Q: What surface of the target does the binder cover?

A: The target is a DinB-like domain-containing protein from Deinococcus. The binder, a 64-residue minibinder, lies across a helical face and an adjoining loop, meeting both acidic and nonpolar side chains. Every structure and outcome here is computed, and none is measured in an assay.

Q: The target sequence is: MSDLLRGATPQLLADYFFGGESFVNPEKILDNLTAEVACQRPLGAPYSAAEVVAHIDFWQNHILDALSGVGARPVEHAIESWPSVEKDQWELLKTSTLSNLEQLKRYALEESDRVLKSNETVGARLESFMVHNAYHWGQVVLLRRMMEPEWPRPGEGLTW

The starting binder is: GLTEAQLRIIRLLLHHMARNLYRAAVRKAGDDPEAREAARRTYEQRVEDADREVDEQIRKVRAS

Computed backbone of the complex, before any changes:
Amino acid sequence: MSDLLRGATPQLLADYFFGGESFVNPEKILDNLTAEVACQRPLGAPYSAAEVVAHIDFWQNHILDALSGVGARPVEHAIESWPSVEKDQWELLKTSTLSNLEQLKRYALEESDRVLKSNETVGARLESFMVHNAYHWGQVVLLRRMMEPEWPRPGEGLTW
Amino acid sequence: GLTEAQLRIIRLLLHHMARNLYRAAVRKAGDDPEAREAARRTYEQRVEDADREVDEQIRKVRAS
Repeated sequence: MSDLLRGATPQLLADYFFGGESFVNPEKILDNLTAEVACQRPLGAPYSAAEVVAHIDFWQNHILDALSGVGARPVEHAIESWPSVEKDQWELLKTSTLSNLEQLKRYALEESDRVLKSNETVGARLESFMVHNAYHWGQVVLLRRMMEPEWPRPGEGLTW
Repeated sequence: GLTEAQLRIIRLLLHHMARNLYRAAVRKAGDDPEAREAARRTYEQRVEDADREVDEQIRKVRAS
């Protein structure tokens, strides 16, 4: 099997979980994002930034359960993946989300070729999941900009 | 002492830590069924202990 038939390299996939060259690094998206800003839904929006981050992290925990071998519980209803976020939970959620991103990066770098029981490789599963994350990080950026119009400030390295 | 709200956050943190340790133990166990079962029992015990301790502390806060 030739390397020309492979998708993203392990390093490229790992970089994309943190934005790569394609979207804003989630660490910067979350940097200095307070509970007061994150937990408020902009007028007319169906979710707050915090609710979208919780949705990202729900699926990060789900895929990590699958990749580790503990087994992921089936999700019967979509609303289960949209947990509420109270203001006092926000800092723990940020920490969990970034910690889980680092774990996904490690799986990409170290285990991309491992074949899962579904007959899918870890790398293939992570490619699909990274696209899901990128979609939702774009939503978080927009929601934060709506609630905090002065963000990002000059020198913060954000162009989107 | 700790408030009831702080104790609820501590429960979430303890659950998060227990879940991470469980994932790591299962990865180390591989296909060894006894090691996997031991990891599962340890995880469940950690969650039960965290819940029991936090529930007891919340009861003490409410009684004071």

Binder Val26, in the first helix, rests on the target's loop at Gly69 and Val70. Could V26M cost the binder some grip?

A: No, the predicted grip tightens, and this mutant becomes the working design. Met26 touches the same pair, while binder Arg27 gains a backbone hydrogen bond to target Ser68. The flexible, nonpolar chain may settle better against the loop.

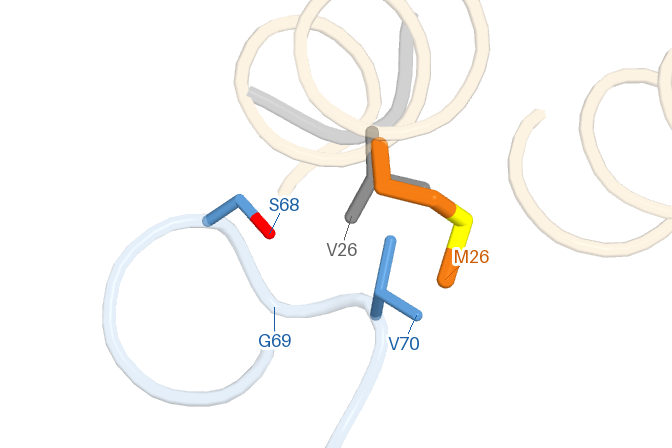
V26M beside target Ser68, Gly69 and Val70, with the old side chain gray, the new one orange and target residues blue. In every panel, a dashed line is a polar contact in that particular model; the text follows the consensus of the predictions, so the two can differ.

Q: With Met26 on that loop, what happens to affinity with M26H?

A: Predicted affinity falls sharply. His26 still reaches Gly69 and Val70, but binder Arg27 and Arg36 lose hydrogen bonds to the target's backbone, and Arg23 leaves Val70. A rigid, polar ring probably fits poorly here.

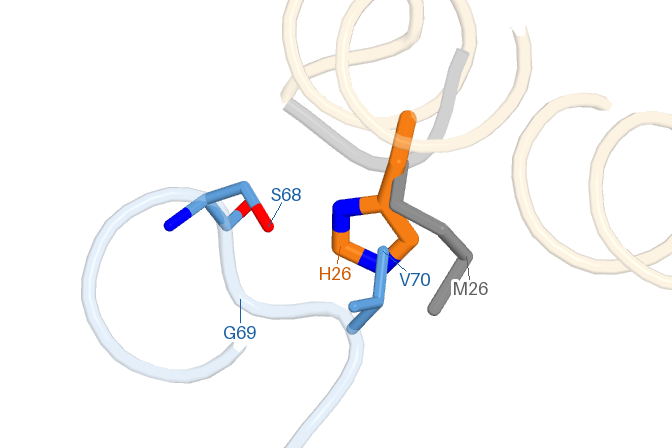
M26H near target Ser68, Gly69 and Val70.

Q: Binder Ile9 lies against target Asp88 and Gln89, while Asn20 grazes target Ser99, Asn100 and Gln103. Does I9H+N20Q make a better or worse binder?

A: A worse one, as modelled. Gln20 and binder Arg23 gain hydrogen bonds to Asn100, but His9 only brushes Asp88 and Leu92, and packing loosens elsewhere. That loss may outweigh the new bonds, though either mutation could be responsible.

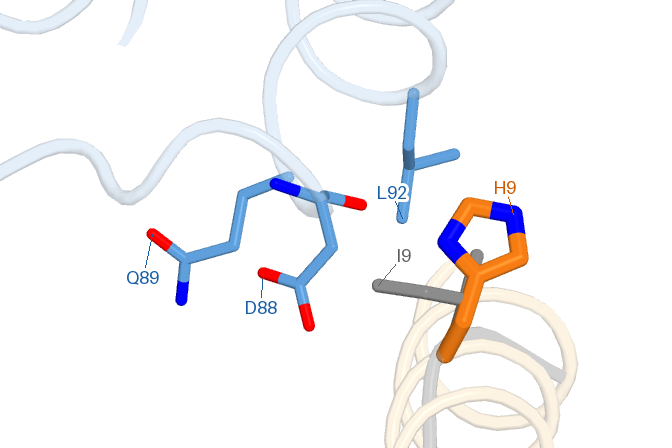
I9H near target Asp88, Gln89 and Leu92.

Q: Ile9 is still in place, and binder Leu13 touches target Leu92. Does I9V+L13K do anything to binding?

A: Yes, it strengthens predicted binding, and both mutations are kept. Val9 holds on to Asp88, and Lys13 still meets Leu92, though binder Leu12 loses it. Lysine can pack through its carbon stem, but these contacts don't explain the gain.

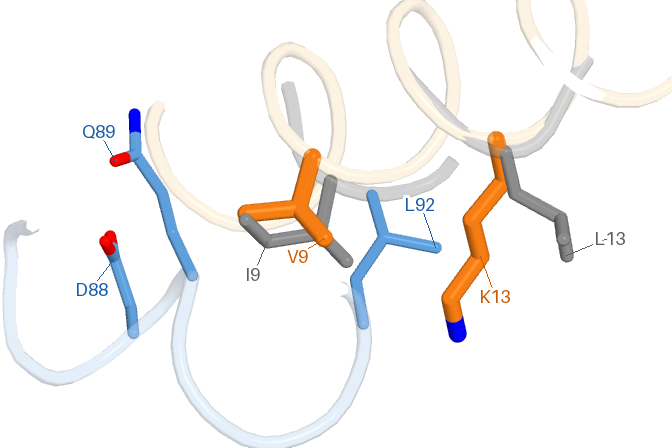
I9V+L13K near target Asp88, Gln89 and Leu92.

Q: Could M26Q, replacing the methionine on target Gly69 and Val70, loosen the grip?

A: Yes, the computed grip loosens greatly, even though Gln26 touches both residues. Glutamine is about methionine's length, so the likely trouble is its polar amide against a nonpolar patch.

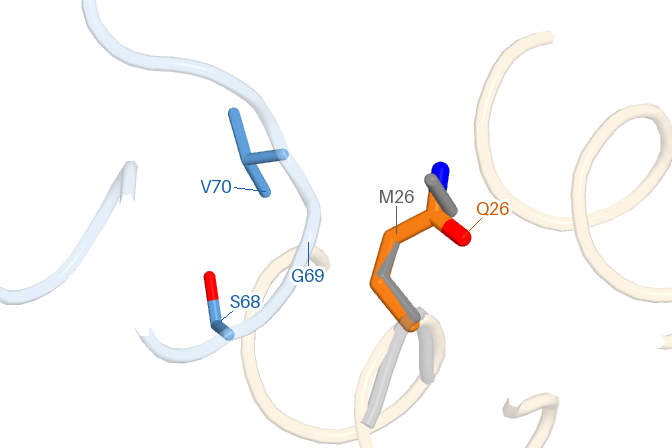
M26Q beside target Ser68, Gly69 and Val70.

Q: Binder Asn20 now hydrogen-bonds to target Gln103, and Tyr22 leans on target Val70. How does affinity respond to N20V+Y22H?

A: It is predicted to fall. Val20 has no lasting contact, while His22 stays on Val70. The missing hydrogen bond or the more polar ring could each be the cause.

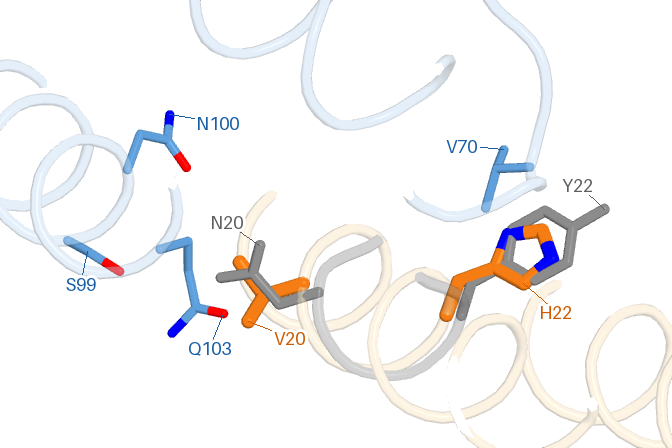
N20V+Y22H with target Val70, Ser99, Asn100 and Gln103.

Q: Is the binder better or worse with Y22L alone, replacing that tyrosine on Val70?

A: Better in the predictions, so Leu22 joins the working design. It also packs against Val70, and a compact, wholly nonpolar side chain plausibly suits valine better than a ring bearing polar atoms.

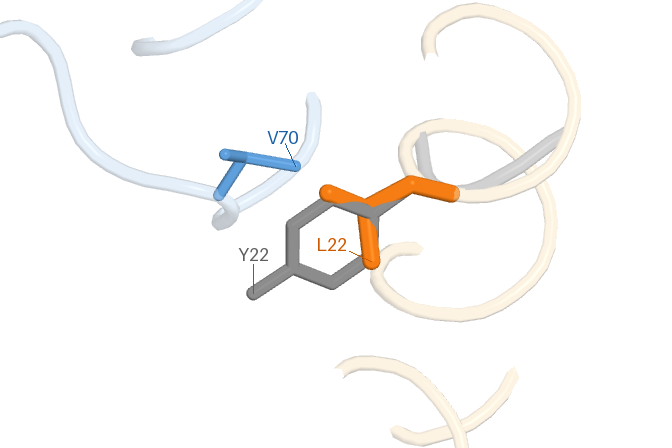
Y22L beside target Val70.

Q: Binder Arg19 forms a salt bridge with target Asp65, and Arg36, in the second helix, hydrogen-bonds to the backbone of target Gly69. Does R19I+R36N affect binding?

A: Yes, predicted binding weakens drastically, and the binder has no reliable placement. Isoleucine cannot pair with aspartate, and asparagine may be too short to reach the loop. Their separate costs are unknown.

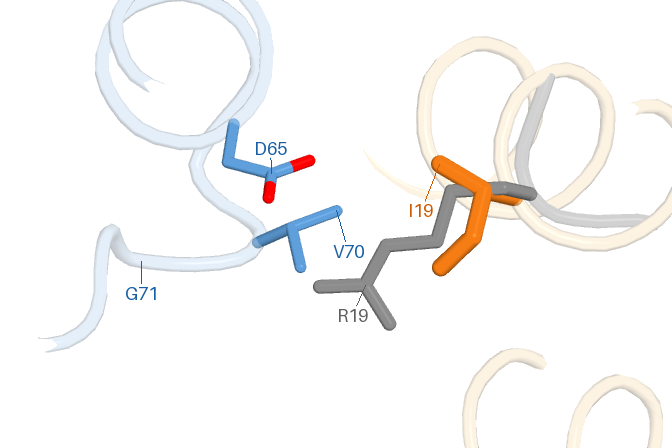
R19I, overlaid on the earlier design's pose, with target Asp65, Val70 and Gly71.

Q: Binder Glu44, in the second helix, makes no consistent target contact. Could E44D cost any grip?

A: No, the modelled grip stays about as before. Asp44 keeps the charge and also stays clear of the target. The mutation is not carried forward.

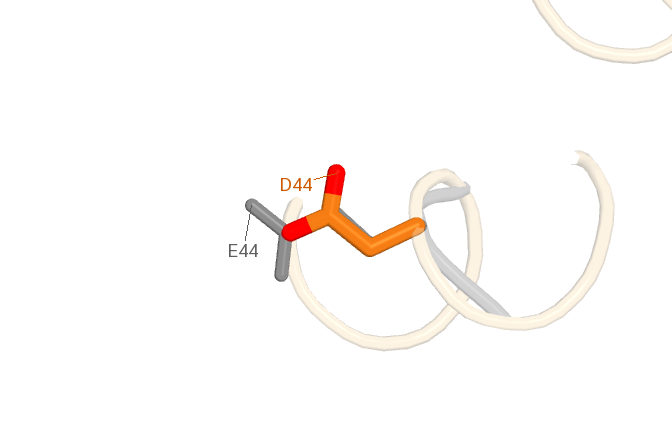
E44D, with no target residue close enough to show.

Q: Binder Leu12 touches target Gln89, and Arg19 pairs with Asp65. Arg27 contacts target Ser68 and Arg114 and forms a salt bridge with Glu111. What happens to affinity with L12P+R19Y+R27Q?

A: Computed affinity drops steeply, with no trustworthy bound arrangement. Both salt bridges lose their positive partner, and proline tends to break helices. Any of these could contribute.

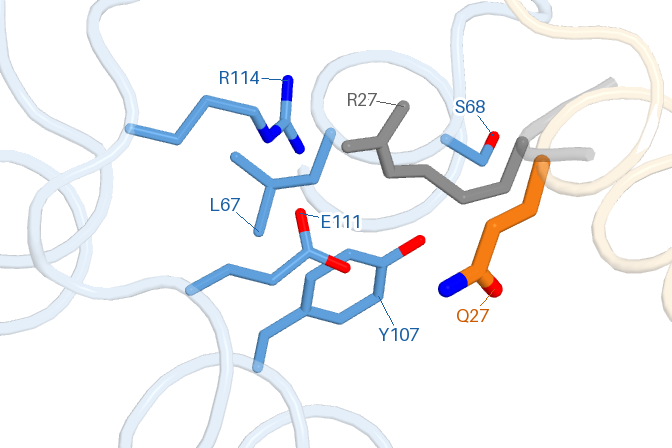
R27Q, overlaid on the earlier design's pose, with target Ser68, Tyr107, Glu111 and Arg114.

Q: Binder Arg23 hydrogen-bonds to the side chain and backbone of target Asn61, packs against Leu64, Ser68 and Val70, and shares Asp65 with Arg19. Asn20 bonds to Gln103. Is R19N+N20L+R23K a better or worse binder?

A: Far worse by prediction, and its position on the target is uncertain. Asn19 has no charge, Leu20 has no polar side chain, and lysine lacks arginine's broad hydrogen-bonding head. The central polar network probably comes apart, but no single mutation can be blamed.

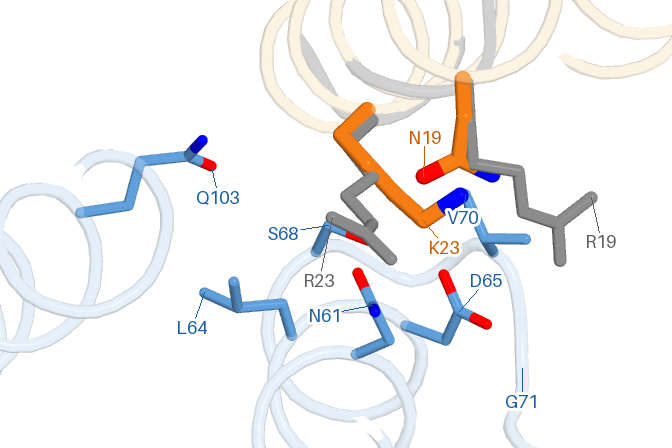
R19N+R23K, overlaid on the earlier design's pose, with target Asn61, Leu64, Asp65 and Ser68.

Q: Binder Val9 sits against target Asp88, and Arg27 against Ser68, Glu111 and Arg114. Does V9Q+R27K change binding?

A: Yes, modelled binding is much weaker. Yet Gln9 adds a hydrogen bond to the Asp88 backbone, and binder Arg8 gains a salt bridge to that residue. Lys27 keeps the bonds to Ser68 and Glu111 while its packing shifts to Tyr107. The contacts leave so large a loss unexplained.

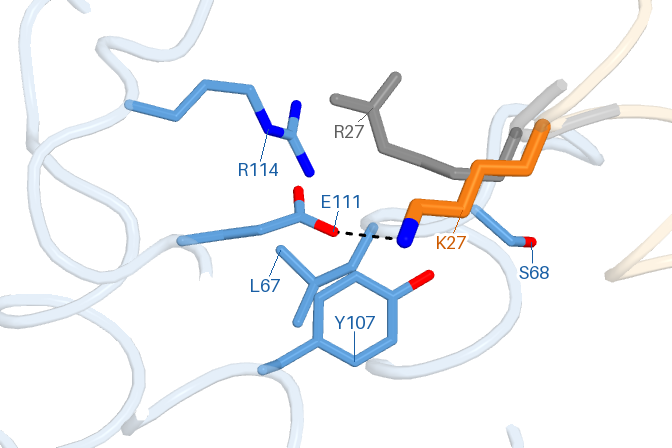
R27K near target Ser68, Tyr107, Glu111 and Arg114.

Q: Binder Ala38, in the second helix, has no stable contact with the target. Could A38E loosen the grip?

A: No, the expected grip is about the same. Glu38 finds no partner on the target, which is presumably why the charge matters little. Ala38 stays.

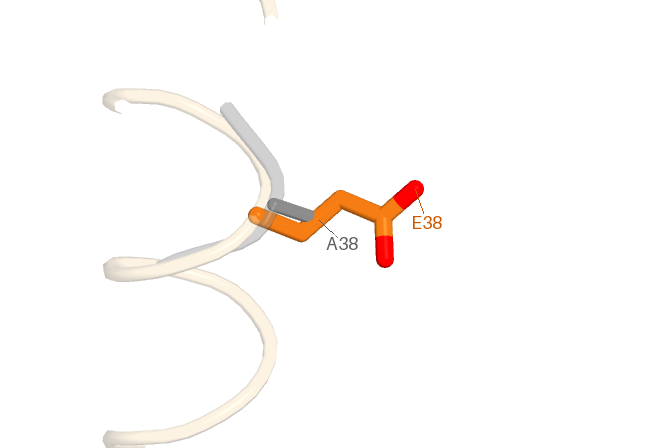
A38E, with no target residue within drawing range.

Q: Binder Leu14 is in the first helix but makes no regular target contact. What does L14R do to affinity?

A: Predicted affinity holds steady. Arg14 also stays off the interface, and the working design keeps leucine.

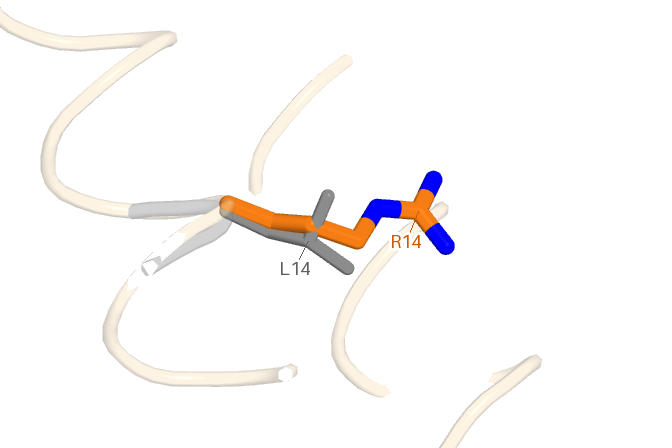
L14R, with no target residue nearby to show.

Q: Binder Ala5 skims target Asp88, His16 rests on target Ser96, and Val47 has no lasting target contact. Is A5S+H16I+V47I better or worse?

A: A better binder, as computed, and all three are kept. Ser5 hydrogen-bonds to Asp88, Ile16 packs against target Leu92, and Ile47 remains off the interface. The new bond and the nonpolar pairing are both plausible causes, but neither is isolated.

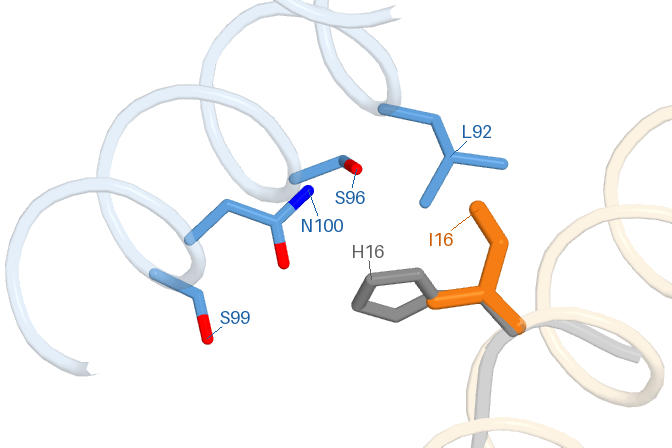
H16I with target Leu92, Ser96, Ser99 and Asn100.

Q: Binder Asn20 now just brushes target Asn100 and Gln103. Does N20L do anything to binding?

A: Yes, it weakens predicted binding. Leu20 only grazes Asn100. Those target amides probably favor a polar neighbor, although the earlier glutamine mutant suggests that polarity is no guarantee.

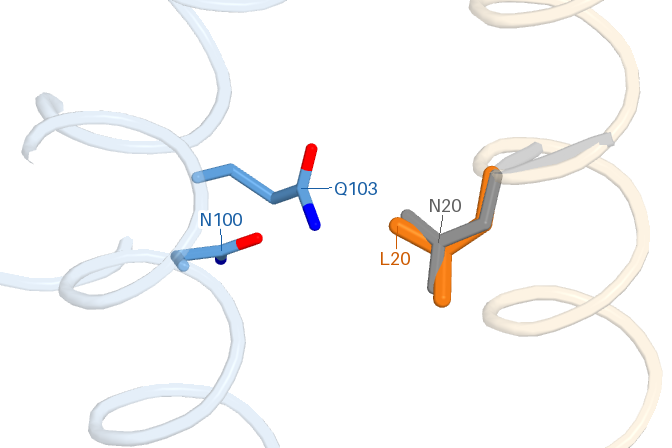
N20L near target Asn100 and Gln103.

Q: Met26 still covers target Gly69 and Val70. Could M26T cost some grip?

A: No, the predicted grip is comparable, and Met26 is retained. Thr26 touches both residues, though binder Arg40 loses a hydrogen bond to the Val70 backbone. Threonine's methyl may supply enough packing without a large polar group, but the contacts don't explain why it matches methionine when the similarly shaped valine did not.

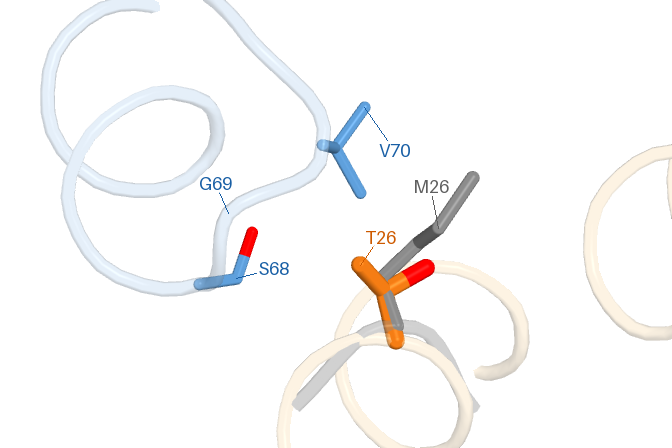
M26T beside target Ser68, Gly69 and Val70.

Q: Binder Ser5 bonds to target Asp88, Arg19 pairs with Asp65, and Arg27 with Glu111. What happens to affinity with S5N+R19K+R27Q?

A: Modelled affinity falls. Asn5 loses the hydrogen bond, while Lys19 preserves the salt bridge. Gln27 trades its charge pair for hydrogen bonds to Glu111 and Tyr107. Neutral bonds may be a weaker substitute, though any of the three mutations could matter.

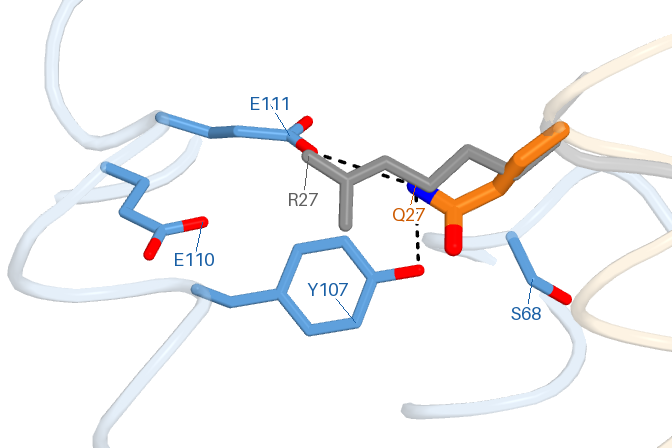
R27Q with target Ser68, Tyr107, Glu110 and Glu111.

Q: Which design comes out best overall?

A: The one carrying A5S+I9V+L13K+H16I+Y22L+V26M+V47I. It is predicted to bind far better than the start, with a confidently modelled interface.

Its sequence is: GLTESQLRVIRLKLHIMARNLLRAAMRKAGDDPEAREAARRTYEQRIEDADREVDEQIRKVRAS

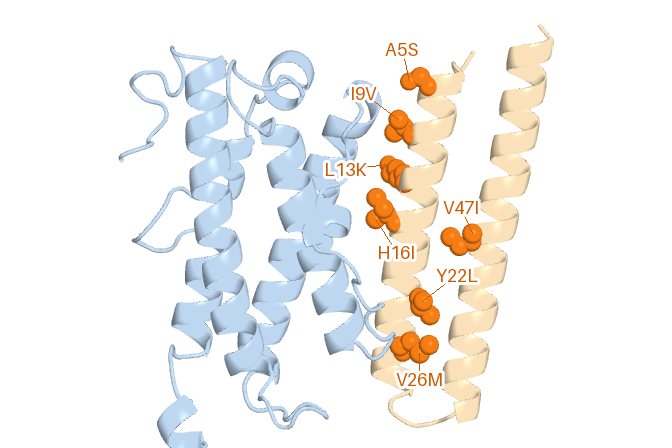
The final complex, with the target pale blue, the binder pale orange and side chains that differ from the start as orange spheres.

Q: What does this target want from a binder?

A: The predictions favor arginines at binder positions 19 and 23, facing target Asp65 and Asn61, and at 27, facing Glu111. Binder Arg36 and Arg40 hold the loop's backbone. Every mutant replacing Arg19, Arg23, Arg27 or Arg36 fares worse, though always with other mutations present.

Around target Gly69 and Val70, they favor leucine at binder position 22 and methionine at 26, where threonine is tolerated. At the other end, the favored set is binder Ser5 and Val9 against target Asp88, with Leu12, Lys13 and Ile16 around target Leu92. Position 20 does best as asparagine, while the mutations at 14, 38 and 44 make little difference.

The predictions argue against histidine or glutamine at 26, leucine at 20, and stripping the positive charges that face the target's acids. They also caution against trusting extra hydrogen bonds, since several mutants gain them and still fare worse.